# Tuning an antibody Fv against a rubrerythrin domain protein

The target is a rubrerythrin diiron-binding domain-containing protein, or possibly one domain of it: MVIIKKLSKMIGEELNDAEKYIECALKYKDEHPALAKLFAALSSEEMEHHNRLHAAVVQIINEYRQTQGEPPEAMQAVYDYVHEQQIEKATEIKLMQATFREP

The starting binder is an antibody Fv with VH and VL chains: VH: EVQLVQSGAEVKKPGESLKISCKGSGYTFKKYIIGWVRQMPGKGLEWMGDIRPEFSAPTYSEKFKVQVTISADKSISTAYLQWSSLKASDTAMYYCARTGRINGIYQGRAYFYWGQGTLVTVSS VL: DIVMTQTPLSLSVTPGQPASISCRSSQSVVNEYGLTLLHWYLQKPGQSPQLLIYKASKRASGVPDRFSGSGSGTDFTLKISRVEAEDVGVYYCSQAVTLPITFGQGTKVEIK

Here is the predicted structure of the unmutated complex.
């Protein structure tokens, strides 16, 4: 399951980038509106990268279960903890994007 | 200890303006969302909107969007709810509430801390 | 807007007996990432609301383990395994999956 750890790290990096972009968009919305719109668009692109990587992780885990059975309990617990943190972050990033779009 | 302290009860007449406050303490004010919730006498809870103080970025329920202004002054850790012209139908209890954030991670816009409420009475 | 419907609206319970409150939403309160954004609040007489359960099943700090939440999609339940006198008040479910945040009508719990 080394590949799951690597993909999980990449997902975290995509979320950090998406967050930085949308925070910049909110910060500069009034002062630099054209640049803020670019940052919001970049944030959305990073979230699409996150979505694709997450889908790959889900597929790999499902294939493992069909051929190997359940992952070791300790490994599953660490993955679940990290995943829960990441989907909370993704949720908040999407809400910040929605806030940016409001006039 | 996290606290949200609201300004005191108000008795107003229709047409008057009003600005009520919610002061946060015991945490980094600008990093948390503050929501406003109305409770009309004998009624349930209604979400009015919220604000991200760091970015002065309010979000409104459509029902309240033209009726109130939500703002914040992060230099004094205070959020505000403001009317330019009160109506008798604005008579209610108004709560501010703060979201949770555990280890830097938001908790789904659940309101973990609530102010004591500000009773606003608008009568002619 | 997502409409939240609670049943029953009023509940009278003998101390020590269980209580159960249902909350139904007009749309799923599970977001695209699989988070269930359904929360439960209690407003005791004369007090501000307080968070009991967040994300359907997680107890807020200091909430006794006699409170539990369950459900999925659009149907959720708050259970109190043994009602105590301090549990009286109005219980509200709330969704935060979309803005505006919306609340159920409330369920008033009283002791017989």
């Amino acid at each position: 399951m080394v590949i799951i750890k690597k993909l999980s790290k990449m997902i975290g990096e995509e979320l950090n980038d998406a967050e930085k972009y949308i925070e910049c968009a909110l910060k500069y919305k009034d002062e630099h509106p054209a640049l803020a719109k670019l940052f919001a668009a970049l944030s959305s692109e990073e979230m699409e990268h996150h979505n694709r990587l997450h889908a790959a992780v889900v597929q790999i885990i499902n294939e493992y279960r069909q051929t190997q059975g359940e992952p070791p309990e300790a490994m599953q617990a660490v993955y679940d903890y990290v995943h829960e943190q990441q989907i909370e972050k993704a949720t908040e990033i999407k809400l910040m994007q929605a806030t940016f779009r409001e006039p | 200890e996290v606290q949200l302290v609201q300004s005191g009860a108000e008795v107003k007449k229709p047409g008057e303006s009003l600005k009520i406050s919610c002061k946060g303490s015991g945490y980094t004010f600008k990093k948390y969302i503050i929501g406003w919730v109305r409770q009309m006498p004998g009624k349930g809870l209604e979400w009015m909107g919220d604000i991200r103080p760091e970015f002065s970025a309010p979000t409104y329920s459509e029902k309240f969007k033209v009726q109130v202004t939500i703002s914040a002054d992060k230099s004094i850790s205070t959020a505000y709810l403001q009317w330019s012209s009160l109506k008798a139908s604005d008579t209610a209890m108004y709560y501010c509430a703060r979201t949770g954030r555990i280890n830097g991670i938001y908790q789904g816009r659940a309101y973990f801390y609530w102010g004591q409420g500000t009773l606003v009475t608008v009568s002619s | 807007d997502i409409v939240m419907t609670q049943t029953p609206l009023s509940l009278s319970v003998t101390p020590g007996q269980p209580a159960s409150i249902s909350c139904r939403s007009s749309q799923s309160v599970v977001n695209e990432y699989g988070l269930t954004l359904l929360h439960w609040y209690l407003q005791k007489p004369g007090q501000s609301p307080q968070l009991l359960i967040y994300k359907a099943s997680k107890r807020a700090s200091g909430v006794p383990d006699r409170f539990s939440g369950s459900g999925s999609g659009t149907d959720f339940t708050l259970k109190i395994s043994r009602v105590e006198a301090e549990d009286v008040g109005v219980y509200y479910c709330s969704q935060a999956v979309t803005l505006p945040i919306t609340f159920g009508q409330g369920t008033k719990v009283e002791i017989k």

The site is almost entirely helical. The target stretch from Y81 to T99 mixes glutamates (E84, E88, E92) with nonpolar residues (I87, L95, M96) and the small, polar T91. E19, E23, L26, H50 and N51 extend this surface, and E102 sits in a loop.

Binder residues always carry a VH or VL label, and unlabelled residues belong to the target. Numbering is sequential along each chain and follows no antibody scheme. All structures and binding effects here are computed predictions, not experimental findings. Each round mutates the working design, meaning the best one so far.

## 1. VH R52L and VL T98G

VH R52, in CDR-H2, forms a salt bridge with E92 and rests against M96. VL T98, in CDR-L3, has no regular partner on the target. Following VH R52L and VL T98G, predicted binding is greatly reduced, and both are discarded.

The mutant has no reliable modelled pose. Losing the salt bridge without compensation may be the cost, though this round cannot separate the two mutations.

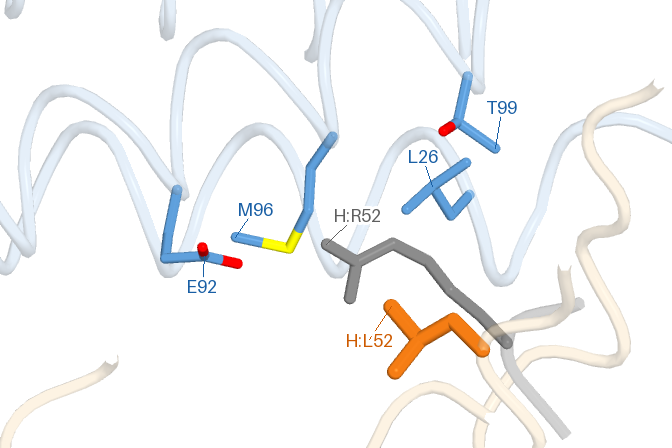
VH R52L, with the old side chain in gray, the new one in orange, and target L26, E92, M96 and T99 in blue. Dashes in these pictures mark polar contacts in a single prediction; the text counts only contacts that most of the models share.

## 2. VH Y106K and VL Y33I

VH Y106, in CDR-H3, leans on E92, while VL Y33, in CDR-L1, lies across H50, I87, A90, T91 and K94. The binder with VH Y106K and VL Y33I is predicted to be a far weaker hit than the working design and is dropped.

Its placement is too uncertain to show new contacts. Removing both aromatic rings probably sacrifices broad packing that lysine and isoleucine cannot restore.

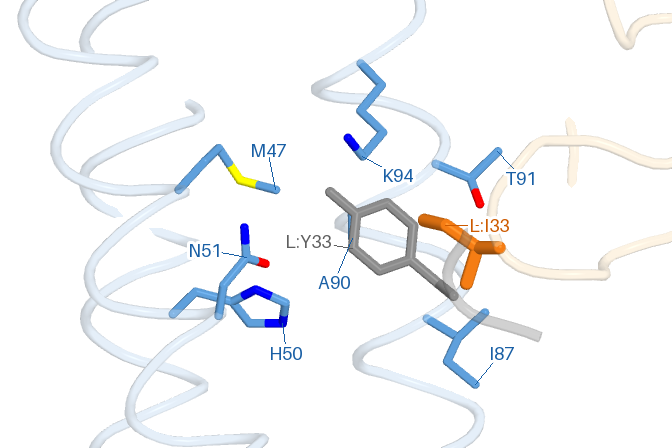
VL Y33I among target H50, I87, A90, T91 and K94.

## 3. VL N31D

VL N31, in CDR-L1, hydrogen-bonds to T91. Variant VL N31D is predicted to be affinity-lowering, so asparagine stays.

Aspartate keeps the bond to T91, and the VH G108 backbone gains one to E88, so the contacts do not explain the loss. One possibility is that a surface rich in glutamate repels the added negative charge at this spot.

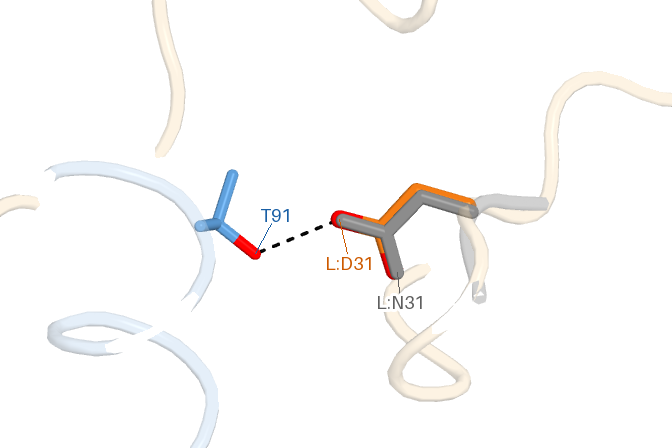
VL N31D beside target T91.

## 4. VL L35M

VL L35, also in CDR-L1, nestles against I87, E88 and T91. Introducing VL L35M lowers the binder's predicted affinity, and the working design is unchanged.

Methionine still meets I87 and E88 but loses T91. Both side chains are hydrophobic, which suggests that leucine's branched shape fits better than a longer, more flexible chain.

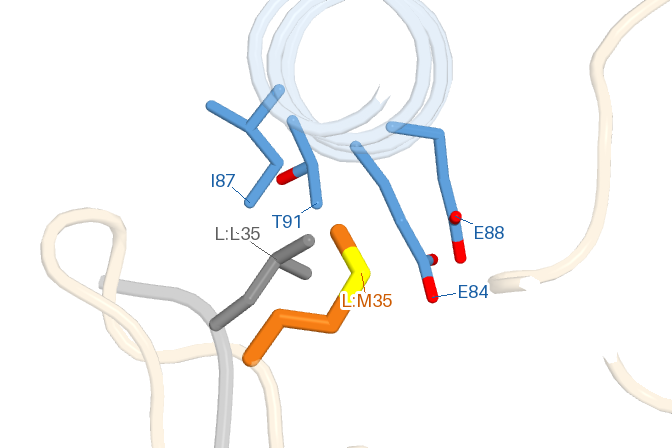
VL L35M with target E84, I87, E88 and T91.

## 5. VL N31T and VL K55H

VL N31 supplies a hydrogen bond to T91, and VL K55, in CDR-L2, lies against E88 and forms a salt bridge with it. Under VL N31T and VL K55H, computed affinity goes down sharply, and neither is kept.

No dependable pose emerges. Histidine is shorter than lysine and mostly neutral, so it probably forfeits the salt bridge, while threonine may not reach T91. Either could contribute.

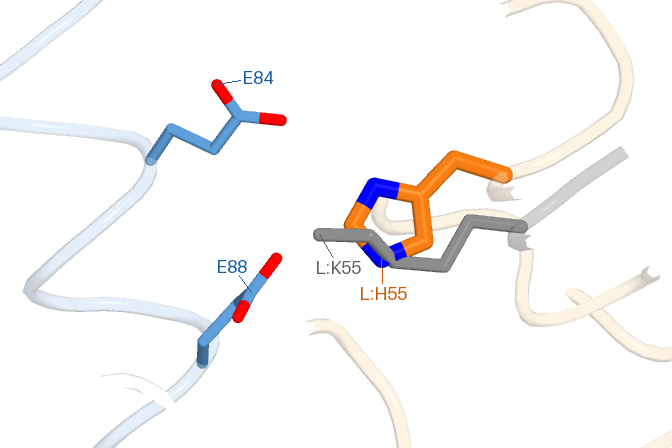
VL K55H near target E84 and E88.

## 6. VH R109L and VL Y33R

VH R109, in CDR-H3, touches L95, and VL Y33 covers the patch around H50, I87 and A90. The mutant with VH R109L and VL Y33R is expected to bind less avidly than the working design and is set aside.

Leucine preserves the L95 contact. VL R33 hydrogen-bonds to N51 but gives up the tyrosine's packing. That trade is the likelier cause, although neither mutation is tested alone.

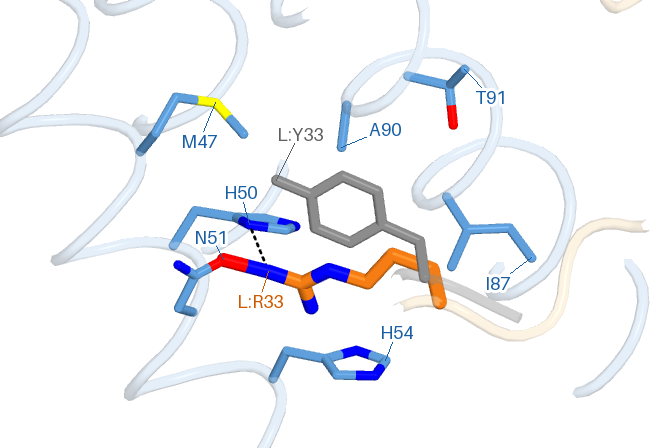
VL Y33R with target H50, N51, I87, A90 and T91.

## 7. VL E32Y and VL L35Y

In CDR-L1, VL E32 only grazes K94, whereas VL L35 sits against I87, E88 and T91. Following VL E32Y and VL L35Y, modelled binding is much reduced, so the starting sequence remains the working design.

The mutant cannot be placed with confidence. A tyrosine may be too bulky for the leucine's space, but the other new ring could also disturb the loop.

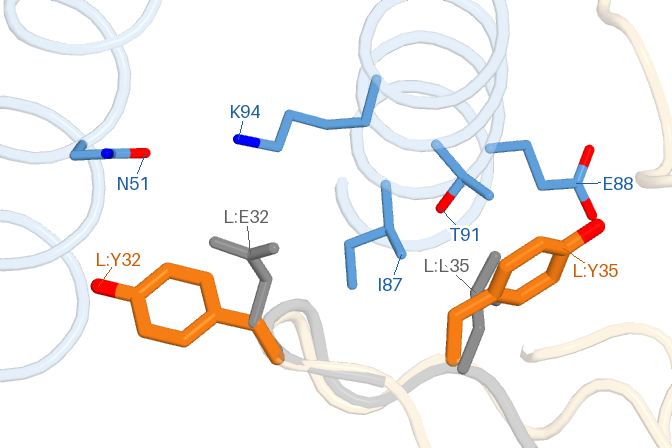
VL L35Y and VL E32Y near target N51, I87, E88, T91 and K94.

## 8. VH Y32D and VH R52Y

VH Y32, in CDR-H1, makes no lasting target contact, while VH R52 pairs with E92 and touches M96. The binder with VH Y32D and VH R52Y is predicted to be a stronger hit and becomes the working design.

VH Y52 lies against M96 and T99, and VH D32 has no steady partner. Elsewhere, VH R101 takes over the salt bridge to E92, and VH K31 gains bridges to E19 and E23. The benefit plausibly comes from ring packing together with rearranged charge pairs, and it cannot be assigned to either mutation alone.

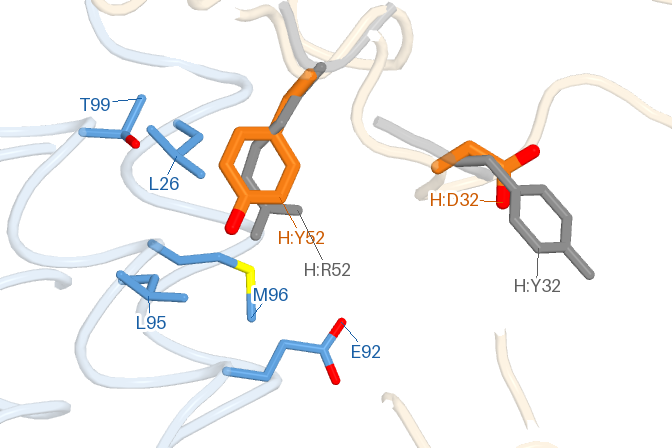
VH R52Y and VH Y32D with target L26, E92, L95, M96 and T99.

## 9. VL Y33T and VL K55Q

VL Y33 spans the patch around H50 and A90, and VL K55 pairs with E88. The variant with VL Y33T and VL K55Q is predicted to be strongly affinity-lowering and is not carried forward.

With no trustworthy pose, the explanation rests on chemistry. Threonine is probably too small to cover the patch, and neutral glutamine cannot form a salt bridge.

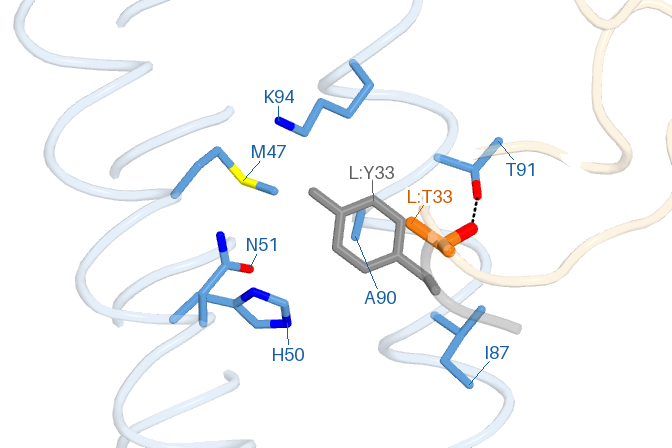
VL Y33T facing target H50, I87, A90, T91 and K94.

## 10. VH P58A

VH P58, in CDR-H2, has no consistent contact with the target. Introducing VH P58A keeps predicted affinity about the same, and the working design retains proline.

Alanine just brushes E102. This position seems too peripheral for such a small substitution to matter.

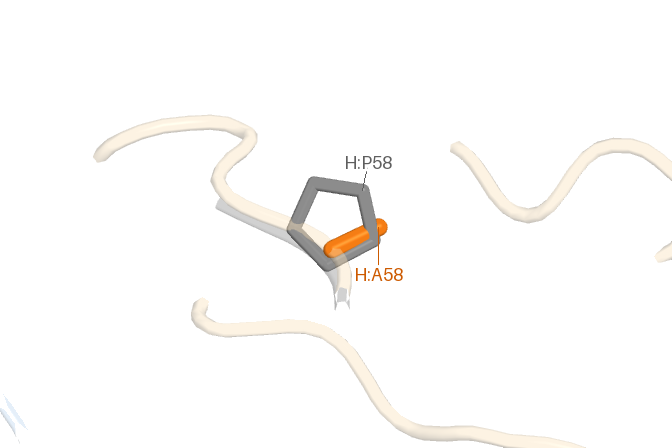
VH P58A, with no target residue close enough to be drawn.

## 11. VH I105R and VL T98G

VH I105, in CDR-H3, rests on Q85 and E88, while VL T98 still lacks a regular partner. Under VH I105R and VL T98G, predicted affinity goes up, and both join the working design.

Arginine keeps the isoleucine's contacts and adds a salt bridge to E88, while VL G98 makes no steady contact. VH K31 now reaches M96 and VH Y106 reaches T91, although packing is lost between VL Y33 and T91 and between VL K55 and E88. The new charge pair is the most apparent explanation, but glycine could help by changing the flexibility of its loop.

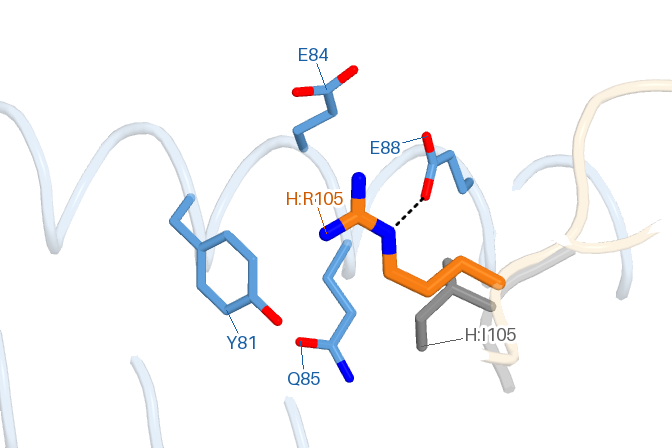
VH I105R beside target Y81, E84, Q85 and E88.

## 12. VH K31R and VH R105P

VH K31, in CDR-H1, bridges to E19 and E23 and touches M96. VH R105 lies along Q85 and pairs with E88. The mutant with VH K31R and VH R105P is expected to bind less avidly than the working design, so both are dropped.

Proline scarcely reaches E88. VH R31 keeps E19 but exchanges E23 for E92 and approaches the like-charged K89, while VH R101 loses its bridge to E92. New contacts from VH T59 to T99 and VH Y106 to L95 apparently fail to offset the disrupted charge pairing.

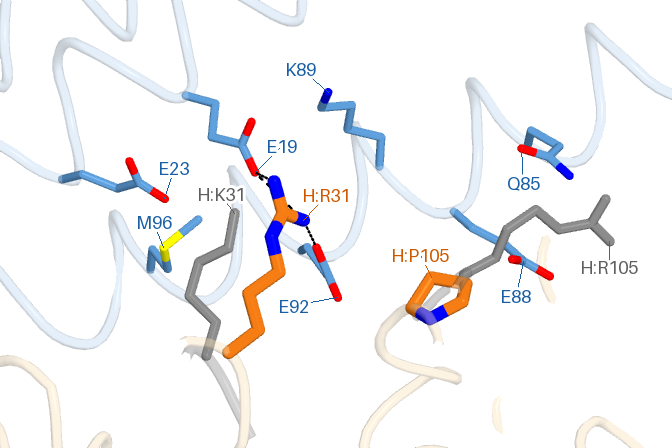
VH K31R and VH R105P with target E19, E23, Q85, E88, K89 and E92.

## 13. VH T59Q and VH Y106L

VH T59, in CDR-H2, touches E102, and VH Y106 lies over T91 and E92. Following VH T59Q and VH Y106L, predicted binding is essentially unaltered, and neither is adopted.

Glutamine keeps E102 and adds packing and a hydrogen bond at T99, while leucine holds only E92. VH Q107 gains a hydrogen bond to E88 and VL Y33 regains T91, but VH K31 leaves M96. Gains and losses may simply cancel.

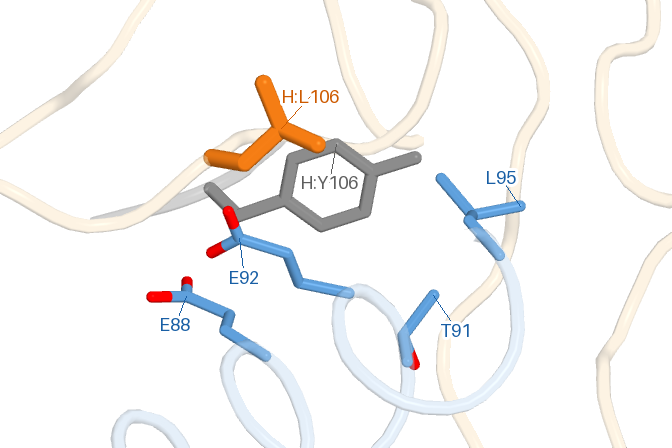
VH Y106L near target E88, T91, E92 and L95.

## 14. VH Y106K

VH Y106, which covers T91 and E92, now changes on its own. The binder with VH Y106K is predicted to be a weaker hit than the working design, so tyrosine stays.

Lysine forms a salt bridge with E92 but loses T91. VH T59 gains a hydrogen bond to T99 and VL K55 settles against E88 again, yet VH K31 lets go of E19, E23 and M96. A locally attractive charge pair seems to cost more across the interface than it earns.

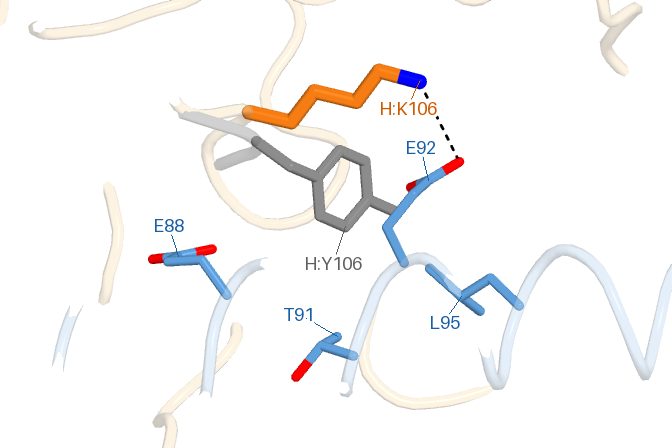
VH Y106K with target E88, T91, E92 and L95.

## 15. VL L35G

VL L35 still fills the space beside I87, E88 and T91. Variant VL L35G is computed to be affinity-lowering and is discarded.

Glycine makes only glancing contact with I87. VL Y33 also loses I87 and VH K31 loses M96, though VH Y106 picks up L95. Removing the side chain probably leaves a gap and deprives the nearby CDR-L1 tyrosine of support.

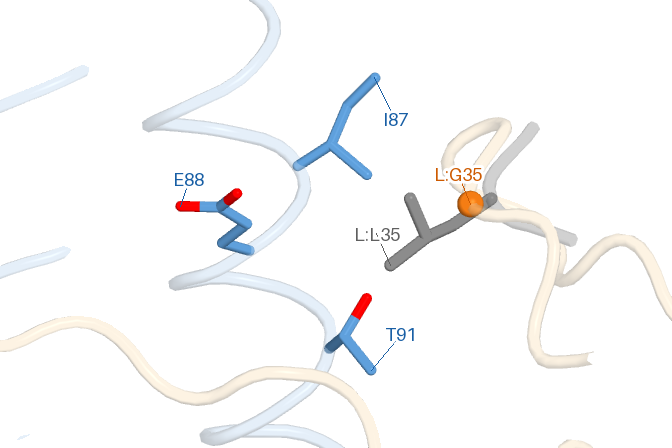
VL L35G opposite target I87, E88 and T91.

## 16. VL P100R

VL P100, in CDR-L3, has no stable contact with the target. Introducing VL P100R raises the binder's predicted affinity, and the mutation is kept.

Arginine forms a salt bridge with E102, and neighbouring VL L99 comes to rest on A98 and E102, while VH T59 loses its E102 contact. The gain likely reflects the new charge pair, perhaps helped by freeing the loop from proline's constraint.

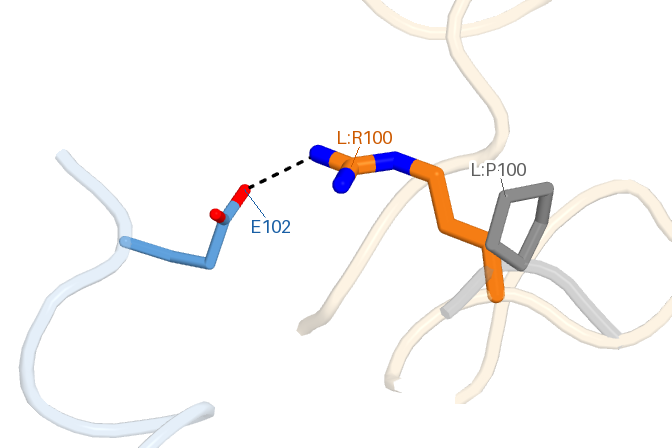
VL P100R beside target E102.

## The resulting design

The best design carries VH Y32D, VH R52Y, VH I105R, VL T98G and VL P100R, and is predicted to bind far better than the start, with a confidently modelled interface.

Its sequence is: VH: EVQLVQSGAEVKKPGESLKISCKGSGYTFKKDIIGWVRQMPGKGLEWMGDIYPEFSAPTYSEKFKVQVTISADKSISTAYLQWSSLKASDTAMYYCARTGRINGRYQGRAYFYWGQGTLVTVSS VL: DIVMTQTPLSLSVTPGQPASISCRSSQSVVNEYGLTLLHWYLQKPGQSPQLLIYKASKRASGVPDRFSGSGSGTDFTLKISRVEAEDVGVYYCSQAVGLRITFGQGTKVEIK

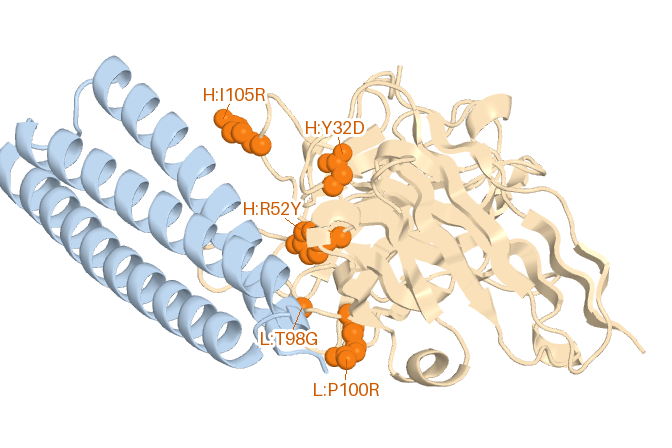
The whole final complex, with the target in pale blue, the binder in pale orange, and side chains that differ from the start as orange spheres.

## What this target wants from a binder

The predictions favor long, positive side chains placed to meet the target's glutamates. VH K31 pairs with E19 and E23, VH R101 with E92, VH R105 with E88, VL K55 with E84 and E88, and VL R100 with E102.

They also favor close packing along the helical surface. CDR-L1 does best with a neutral amide at VL 31 bonding to T91, an aromatic ring at VL 33 over H50 and A90, and a branched leucine at VL 35 against I87 and T91. VH Y52 covers M96 and T99, VH F55 meets E23 and L26, VH R109 touches L95, and VL L99 rests on A98. VH 106 suits tyrosine, with leucine tolerated alongside VH T59Q.

The predictions argue against an acid at VL 31, a smaller or differently shaped residue at VL 35, and lysine at VH 106. Designs that remove the VL 33 ring or the VL 55 charge, or that combine VH K31R with VH R105P, also fare worse, though that evidence comes from paired mutations. Added positive charge looks most useful where it reaches a glutamate while leaving the existing salt bridges intact.